Student: The target is an N-acetyltransferase from Bacteroides: MILPFDFQMDKYGVHVRLVKESDAQFIVSLRTNPQLNKYIHFTSDDVIAQVNWIKSYKEREKKGIEYYFVYSFRGVDYGVSRLYNITEKDFTSGSWVFLPTSPVGLSVLSSIIVKEIAYDILGLESDYADIRKNNKSVIKFNMSFQPEIIKEDEENIYLRFDKTLFNNNKMRHVEVCTNLLGVEYNK

The starting design is a 64-residue minibinder: MSPWQRWLRRVVEILLRRGEARGMTPDEVLMRFIVLVIDRGESDDDDDEFAEEFDAEVDEAERQ

Folding the sequences together gives this model.
Amino acid sequence: MILPFDFQMDKYGVHVRLVKESDAQFIVSLRTNPQLNKYIHFTSDDVIAQVNWIKSYKEREKKGIEYYFVYSFRGVDYGVSRLYNITEKDFTSGSWVFLPTSPVGLSVLSSIIVKEIAYDILGLESDYADIRKNNKSVIKFNMSFQPEIIKEDEENIYLRFDKTLFNNNKMRHVEVCTNLLGVEYNK
Amino acid sequence: MSPWQRWLRRVVEILLRRGEARGMTPDEVLMRFIVLVIDRGESDDDDDEFAEEFDAEVDEAERQ
């Protein structure tokens, strides 16, 4: 299944839409440290390069092999994430970055939403992730979904999640994040 | 707002300050907090007890 070019949705008080070319400056700002921005100017070349990357990405979006999302809360854009390595049944989520001004809980909740899009809308079945071993918080968080450990090497741990385990384990994550954001939702 | 909801918000605020002192991002703190809440079940623990358990979990992970 392929998302329409104008796909958008609301869930848990979060608005999700596909990246468009006009998001280039926002995405460049996410890639850089906000404190350094007052000493370093973005150039038109940085934004132009991002626009060109988005144009290339839109061809992959049309093929249904990659999706790049913007997450908004109460009318403000805060972050992005991407679904990629999409096959008939598999995906990976990544490129997950949020403004430091994001309300607490929004980025974690958005990481849940992107997997719900993959499982429930795209009909995919397995999430594959590779995580740096020294990223202990992300490892512990991902292990709370009870994934299969596929392998380890010196630098990384490789995990596989399925839809059933994700759905069985996600509710406490959603409950904590929505409480912190001050959002009520129908269960 | 329920007592549990007030507890969550209050404890997260404490942990964000403690995590900042350790060089943890707010997302890292929240991810560890959620795991700890899941592992303990539904608890009305005193804020200081929960914060001490959080610190112990972070210290244990750093020992490898």

Where do they meet?

Tutor: Binder helix 1 lies against target E175, N179 and L180. Helix 2 crosses the target's hydrophobic V108, F141 and V176, bordered by polar S107 and S137 and basic K136, K140 and R172. All structures and binding effects here are predicted, not measured.

Student: The first design has L30K, R32W, V37H and E42Y. Binder L30 touches target V108 and L180, R32 hydrogen-bonds to S137, and V37 and E42 meet R172. Would it bind better or worse than the start?

Tutor: Far worse, by prediction. No reliable pose emerges, so new contacts are unknown. Burying lysine's charge in a hydrophobic patch is one plausible cause.

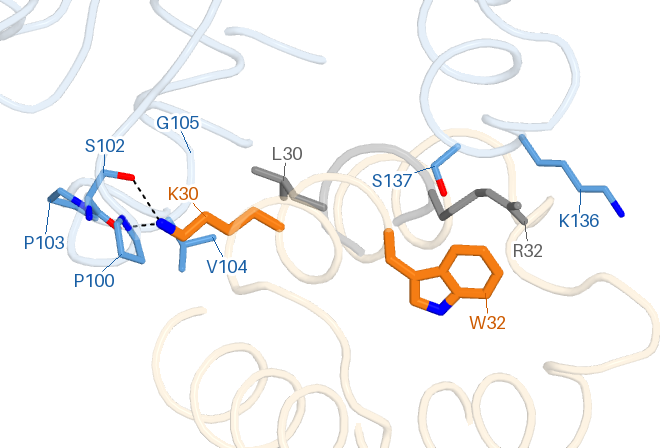
L30K and R32W near target V104 and S137, with old side chains gray, new ones orange and target residues blue. Throughout, dashed lines are the polar contacts of just the one model drawn; the text goes by what most predictions agree on, which may be fewer bonds.

Student: Should R9M, E28Q, E42D and A61V go into affinity maturation? The original residues contact target N179, S137, R172 and K136, respectively.

Tutor: They are optional; predicted binding is about the same. M9 loses a hydrogen bond to target N179, and D42 the R172 salt bridge. Binder Q5 gains a bond to N179, perhaps compensating.

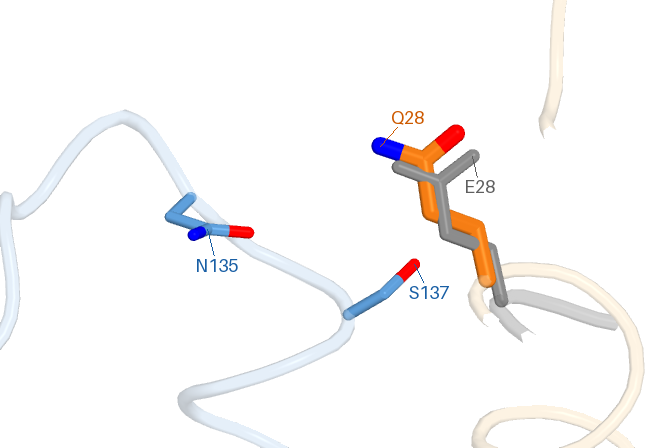
E28Q beside target N135 and S137.

Student: Binder V12 touches target L180, and D27 hydrogen-bonds to S107. Would you expect V12R with D27E to destabilise the complex?

Tutor: Yes, it is predicted to be less stable. E27 keeps the bond, while R12 lies against target V104 and L180, where a charge is probably unwelcome.

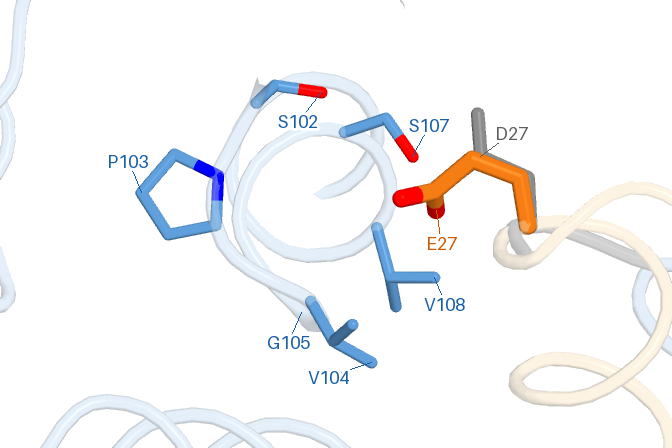
D27E near target V104, S107 and V108.

Student: Do L30V, R32N, V37L and I38D reduce affinity? Binder L30 meets target V108 and L180, R32 bonds to S137, and V37 and I38 touch R172.

Tutor: No, predicted affinity holds. V30 and L37 keep those contacts, N32 still hydrogen-bonds to S137, and D38 takes over E42's salt bridge with R172. Preserving these roles may be enough.

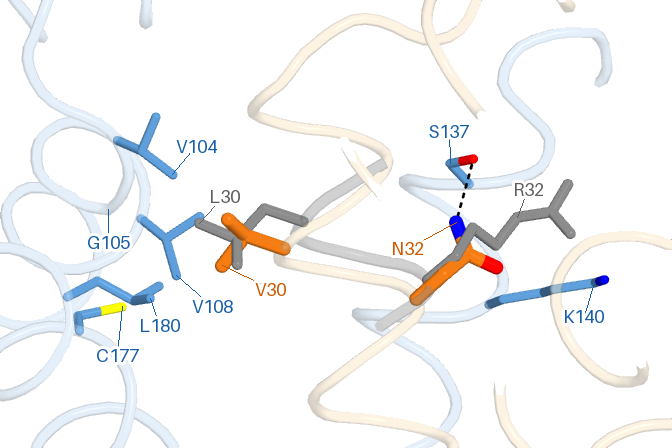
L30V and R32N with target V108, S137 and L180.

Student: Tell me whether E28R with V35A affects binding. Binder E28 rests against target S137, and V35 against K140.

Tutor: It seems to: modelled binding weakens. Both contacts persist, but alanine covers less surface, and arginine brings positive charge toward a basic region. Either could be responsible.

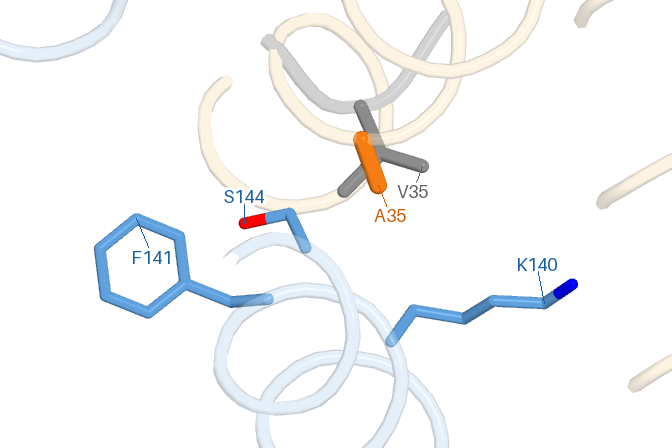
V35A beside target K140, F141 and S144.

Student: Binder M24 grazes target S137, while R32 bonds to it and touches K136 and K140. Would M24N with R32Q bind better or worse?

Tutor: Far worse, in the prediction. N24 has no lasting contact, and Q32 only brushes S137. Losing that hydrogen bond, which asparagine at 32 preserves, may matter.

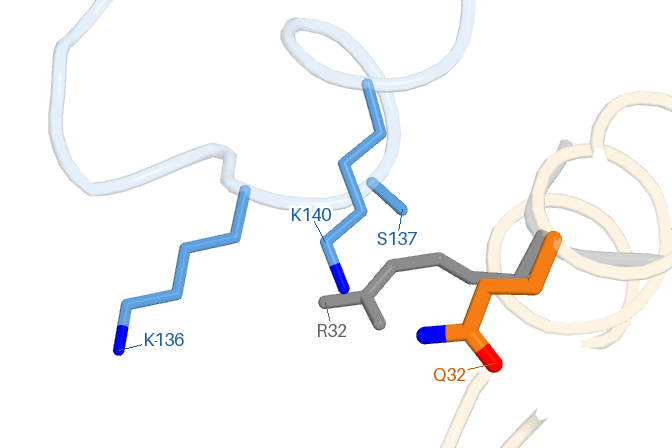
R32Q near target K136, S137 and K140.

Student: Binder L8, in helix 1, leans on target N179. Should L8Q go into affinity maturation?

Tutor: Yes; it boosts predicted binding and becomes the current lead. Q8 hydrogen-bonds to N179, as does the backbone of binder Q5. An amide probably suits this polar partner better than leucine does.

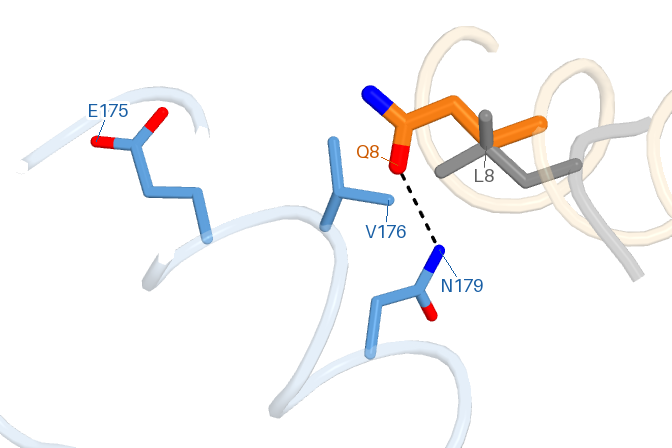
L8Q beside target E175, V176 and N179.

Student: In this lead, loop residue M24 skims target S137, and E42 has no stable partner. Would M24L with E42L destabilise the complex?

Tutor: No, computed stability stays about the same. L24 makes no lasting contact and L42 only grazes target R172, suggesting both positions are peripheral.

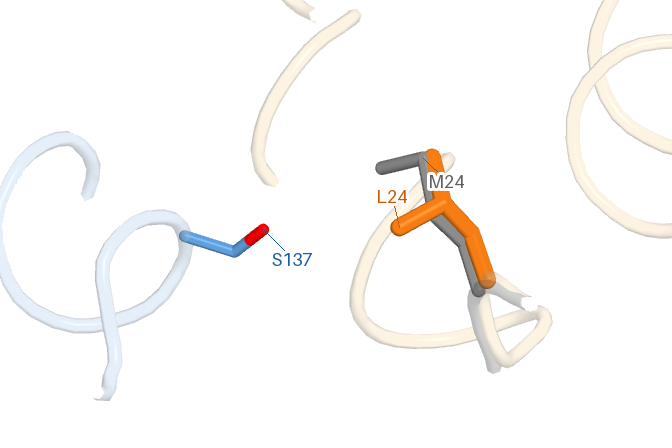
M24L near target S137.

Student: Here binder E28 forms a salt bridge with target K38, hydrogen-bonds to Y39 and touches S137. Does E28V reduce affinity?

Tutor: No, it leaves predicted affinity as is. Valine loses both polar interactions and hardly reaches S137. They may be worth little because water competes for exposed groups.

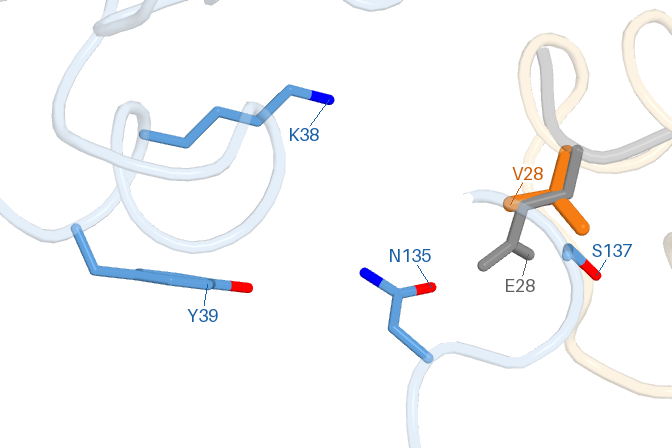
E28V with target K38, Y39 and S137.

Student: Tell me whether L30V with A61D affects binding. Binder L30 contacts target V108 and L180; A61, in helix 3, touches K136.

Tutor: It seems to: predicted binding improves, and both join the current lead. V30 makes lighter contacts, while D61 adds a salt bridge with target K140. That charge pairing is the likelier cause, though it is not tested alone.

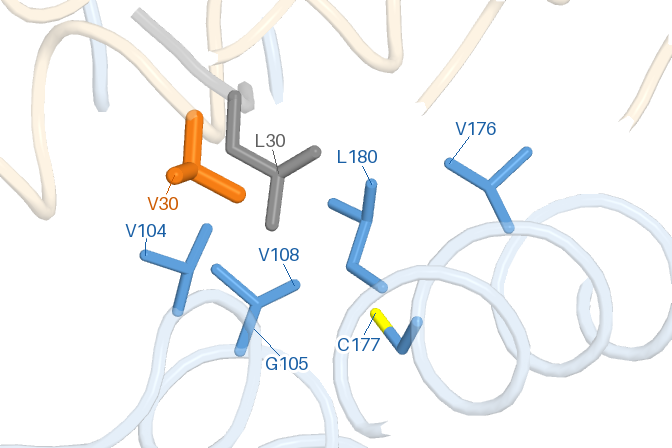
L30V among target V104, V108 and L180.

Student: Binder L16 now touches target V104. Would L16Y bind better or worse than the current lead?

Tutor: Worse, by prediction. Tyrosine still touches V104, so the contacts do not explain the loss.

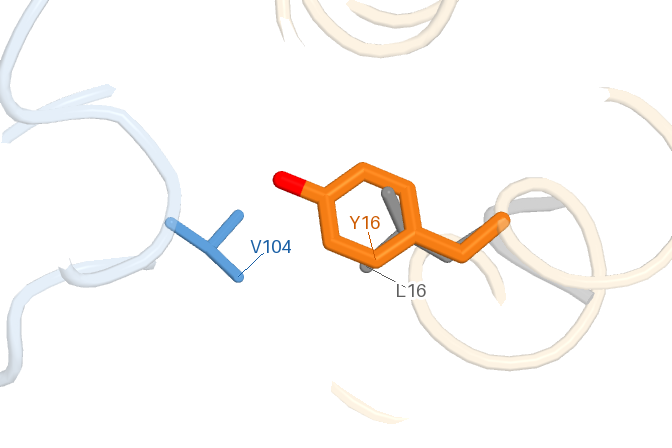
L16Y beside target V104.

Student: Should W7F, V12F, D47P and E57R go into affinity maturation? Of these binder residues, only V12 steadily touches the target, at L180.

Tutor: Yes; predicted binding rises, and all four enter the current lead. F12 spans target V104 and L180, and binder V30 settles against V108 and L180. Fuller hydrophobic coverage may explain it, although the other three mutations, still without steady contacts, could act indirectly.

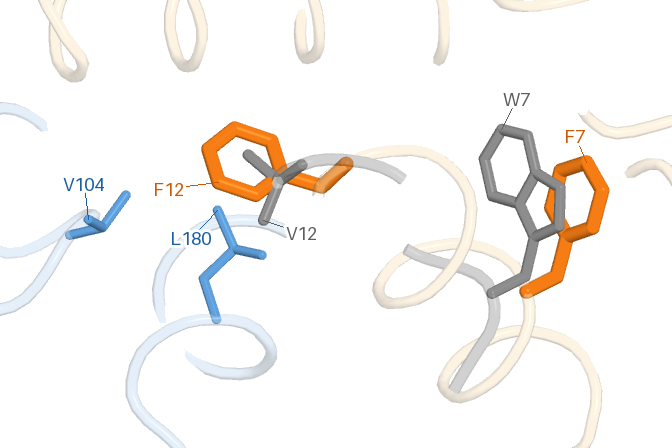
V12F and W7F with target V104 and L180.

Student: Binder I38 lies against target R172. Would you expect I38M to destabilise the complex?

Tutor: No, modelled stability is essentially unchanged. Methionine also reaches target S144 and H173, but the cost of ordering its flexible chain may offset that.

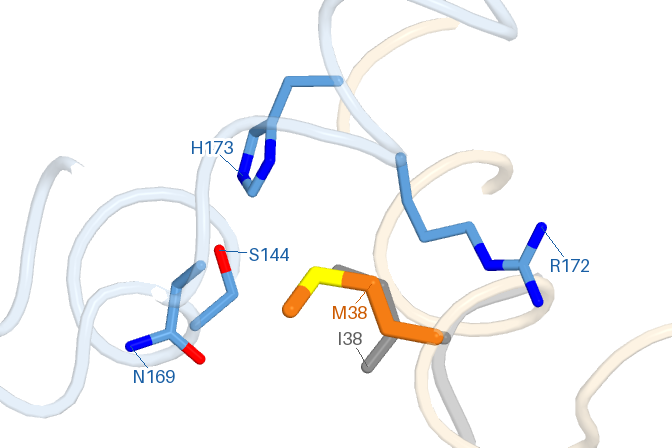
I38M near target S144, R172 and H173.

Student: Do Q8N, F12A, D27H and R32S reduce affinity? Binder Q8, D27 and R32 hydrogen-bond to target N179, S107 and S137, and F12 covers V104 and L180.

Tutor: Yes, predicted affinity falls sharply. H27 keeps its bond, but N8 and S32 lose theirs, and A12 no longer reaches V104. Shortening three interface side chains together probably costs too much.

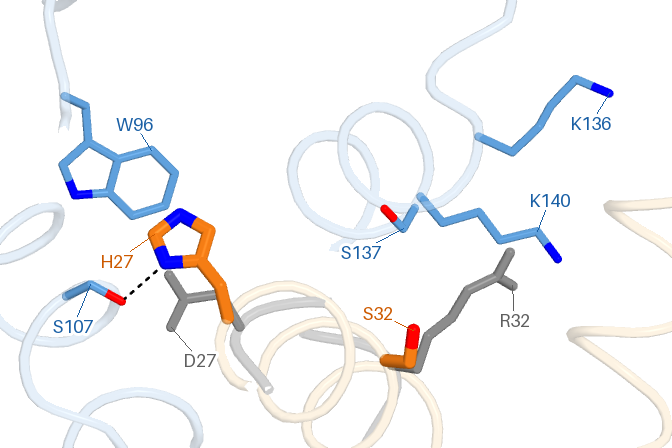
D27H and R32S with target W96, S107 and S137.

Student: Tell me whether M1Y, F12I, V35A and V37M affect binding. Binder M1 grazes target N179, F12 spans V104 and L180, V35 touches K140, and V37 meets V176.

Tutor: They seem to: computed binding weakens. I12 loses V104, while the others keep those partners. Reduced coverage at 12 or 35 is plausible; V35A also appears in an earlier weakened design.

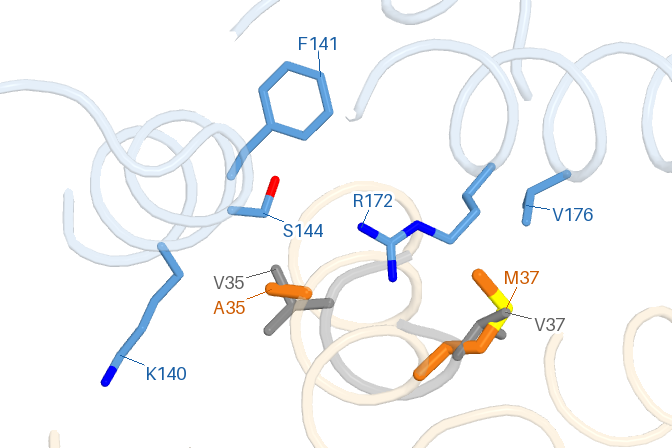
V35A and V37M near target K140 and V176.

Student: Binder D27 bonds to target S107, F33 touches V176, and E42 and D61 pair with R172 and K140. Would the design with D27S, F33M, E42T and D61Q bind the target better or worse than the current lead?

Tutor: Worse, as modelled. S27 and M33 keep their contacts, but both salt bridges disappear. Since other designs tolerate replacing E42, the lost charge at 61 is the stronger suspect.

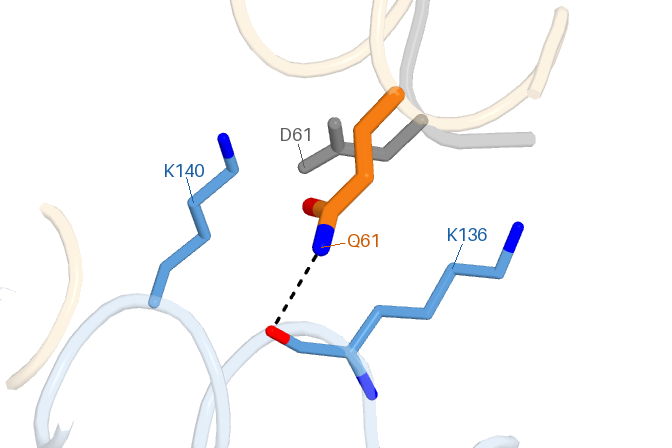
D61Q beside target K136 and K140.

Student: Should D27Y and I38Q go into affinity maturation? Binder D27 hydrogen-bonds to target S107, and I38 rests on R172.

Tutor: No; they undermine predicted binding. Q38 gains hydrogen bonds to target H173 and the S144 backbone, but Y27 touches S107 without bonding, and binder V30 loses V108 and L180. The bulky ring may unsettle this end of helix 2.

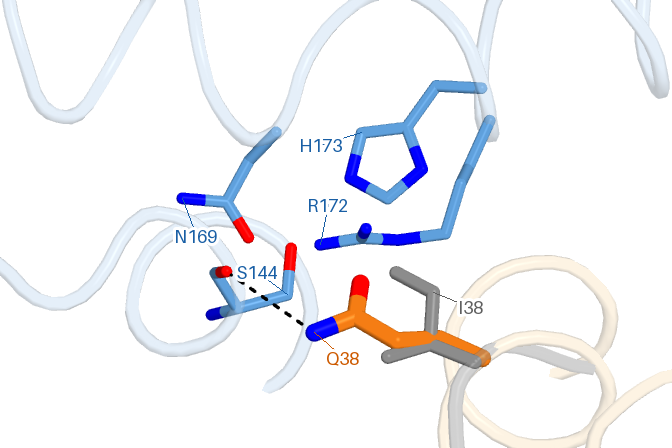
I38Q near target S144, R172 and H173.

Student: Binder P26, in helix 2, just brushes target V104. Would P26V destabilise the complex?

Tutor: No, predicted stability stays about the same. Valine contacts V104 more fully, apparently to little benefit, so the current lead keeps proline.

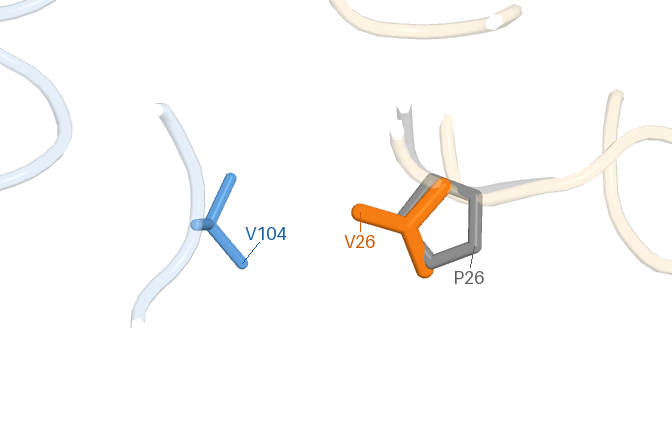
P26V beside target V104.

Student: Which design is best overall?

Tutor: The one carrying W7F, L8Q, V12F, L30V, D47P, E57R and A61D, predicted to bind far better than the start, with a confidently modelled interface: MSPWQRFQRRVFEILLRRGEARGMTPDEVVMRFIVLVIDRGESDDDPDEFAEEFDARVDEDERQ

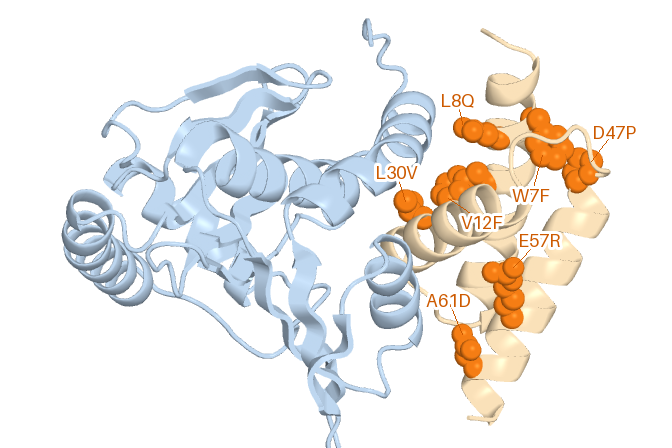
The final complex, with the target pale blue, the binder pale orange and side chains that differ from the start as orange spheres.

Student: What does this target want from a binder?

Tutor: The predictions favor a hydrophobic core with polar anchors around it. Binder F12 covers target V104 and L180, while V30, M31, F33, I34 and V37 line the surface formed by target V108, F141 and V176. Around them, the favored choices are glutamine at 8 for target N179, a compact hydrogen-bonding residue at 27 for S107, arginine or asparagine at 32 for S137, and aspartate at 61 for K140. Only L8Q shows its benefit in isolation; the rest is inferred from contacts and combined mutations.

Binder positions 26, 28, 38 and 42 tolerate some change. Designs are predicted to fare worse when they put positive charge at 12 or 30, place tyrosine at 16 or 27, shrink F12 or V35, or give up the hydrogen bond to target S137.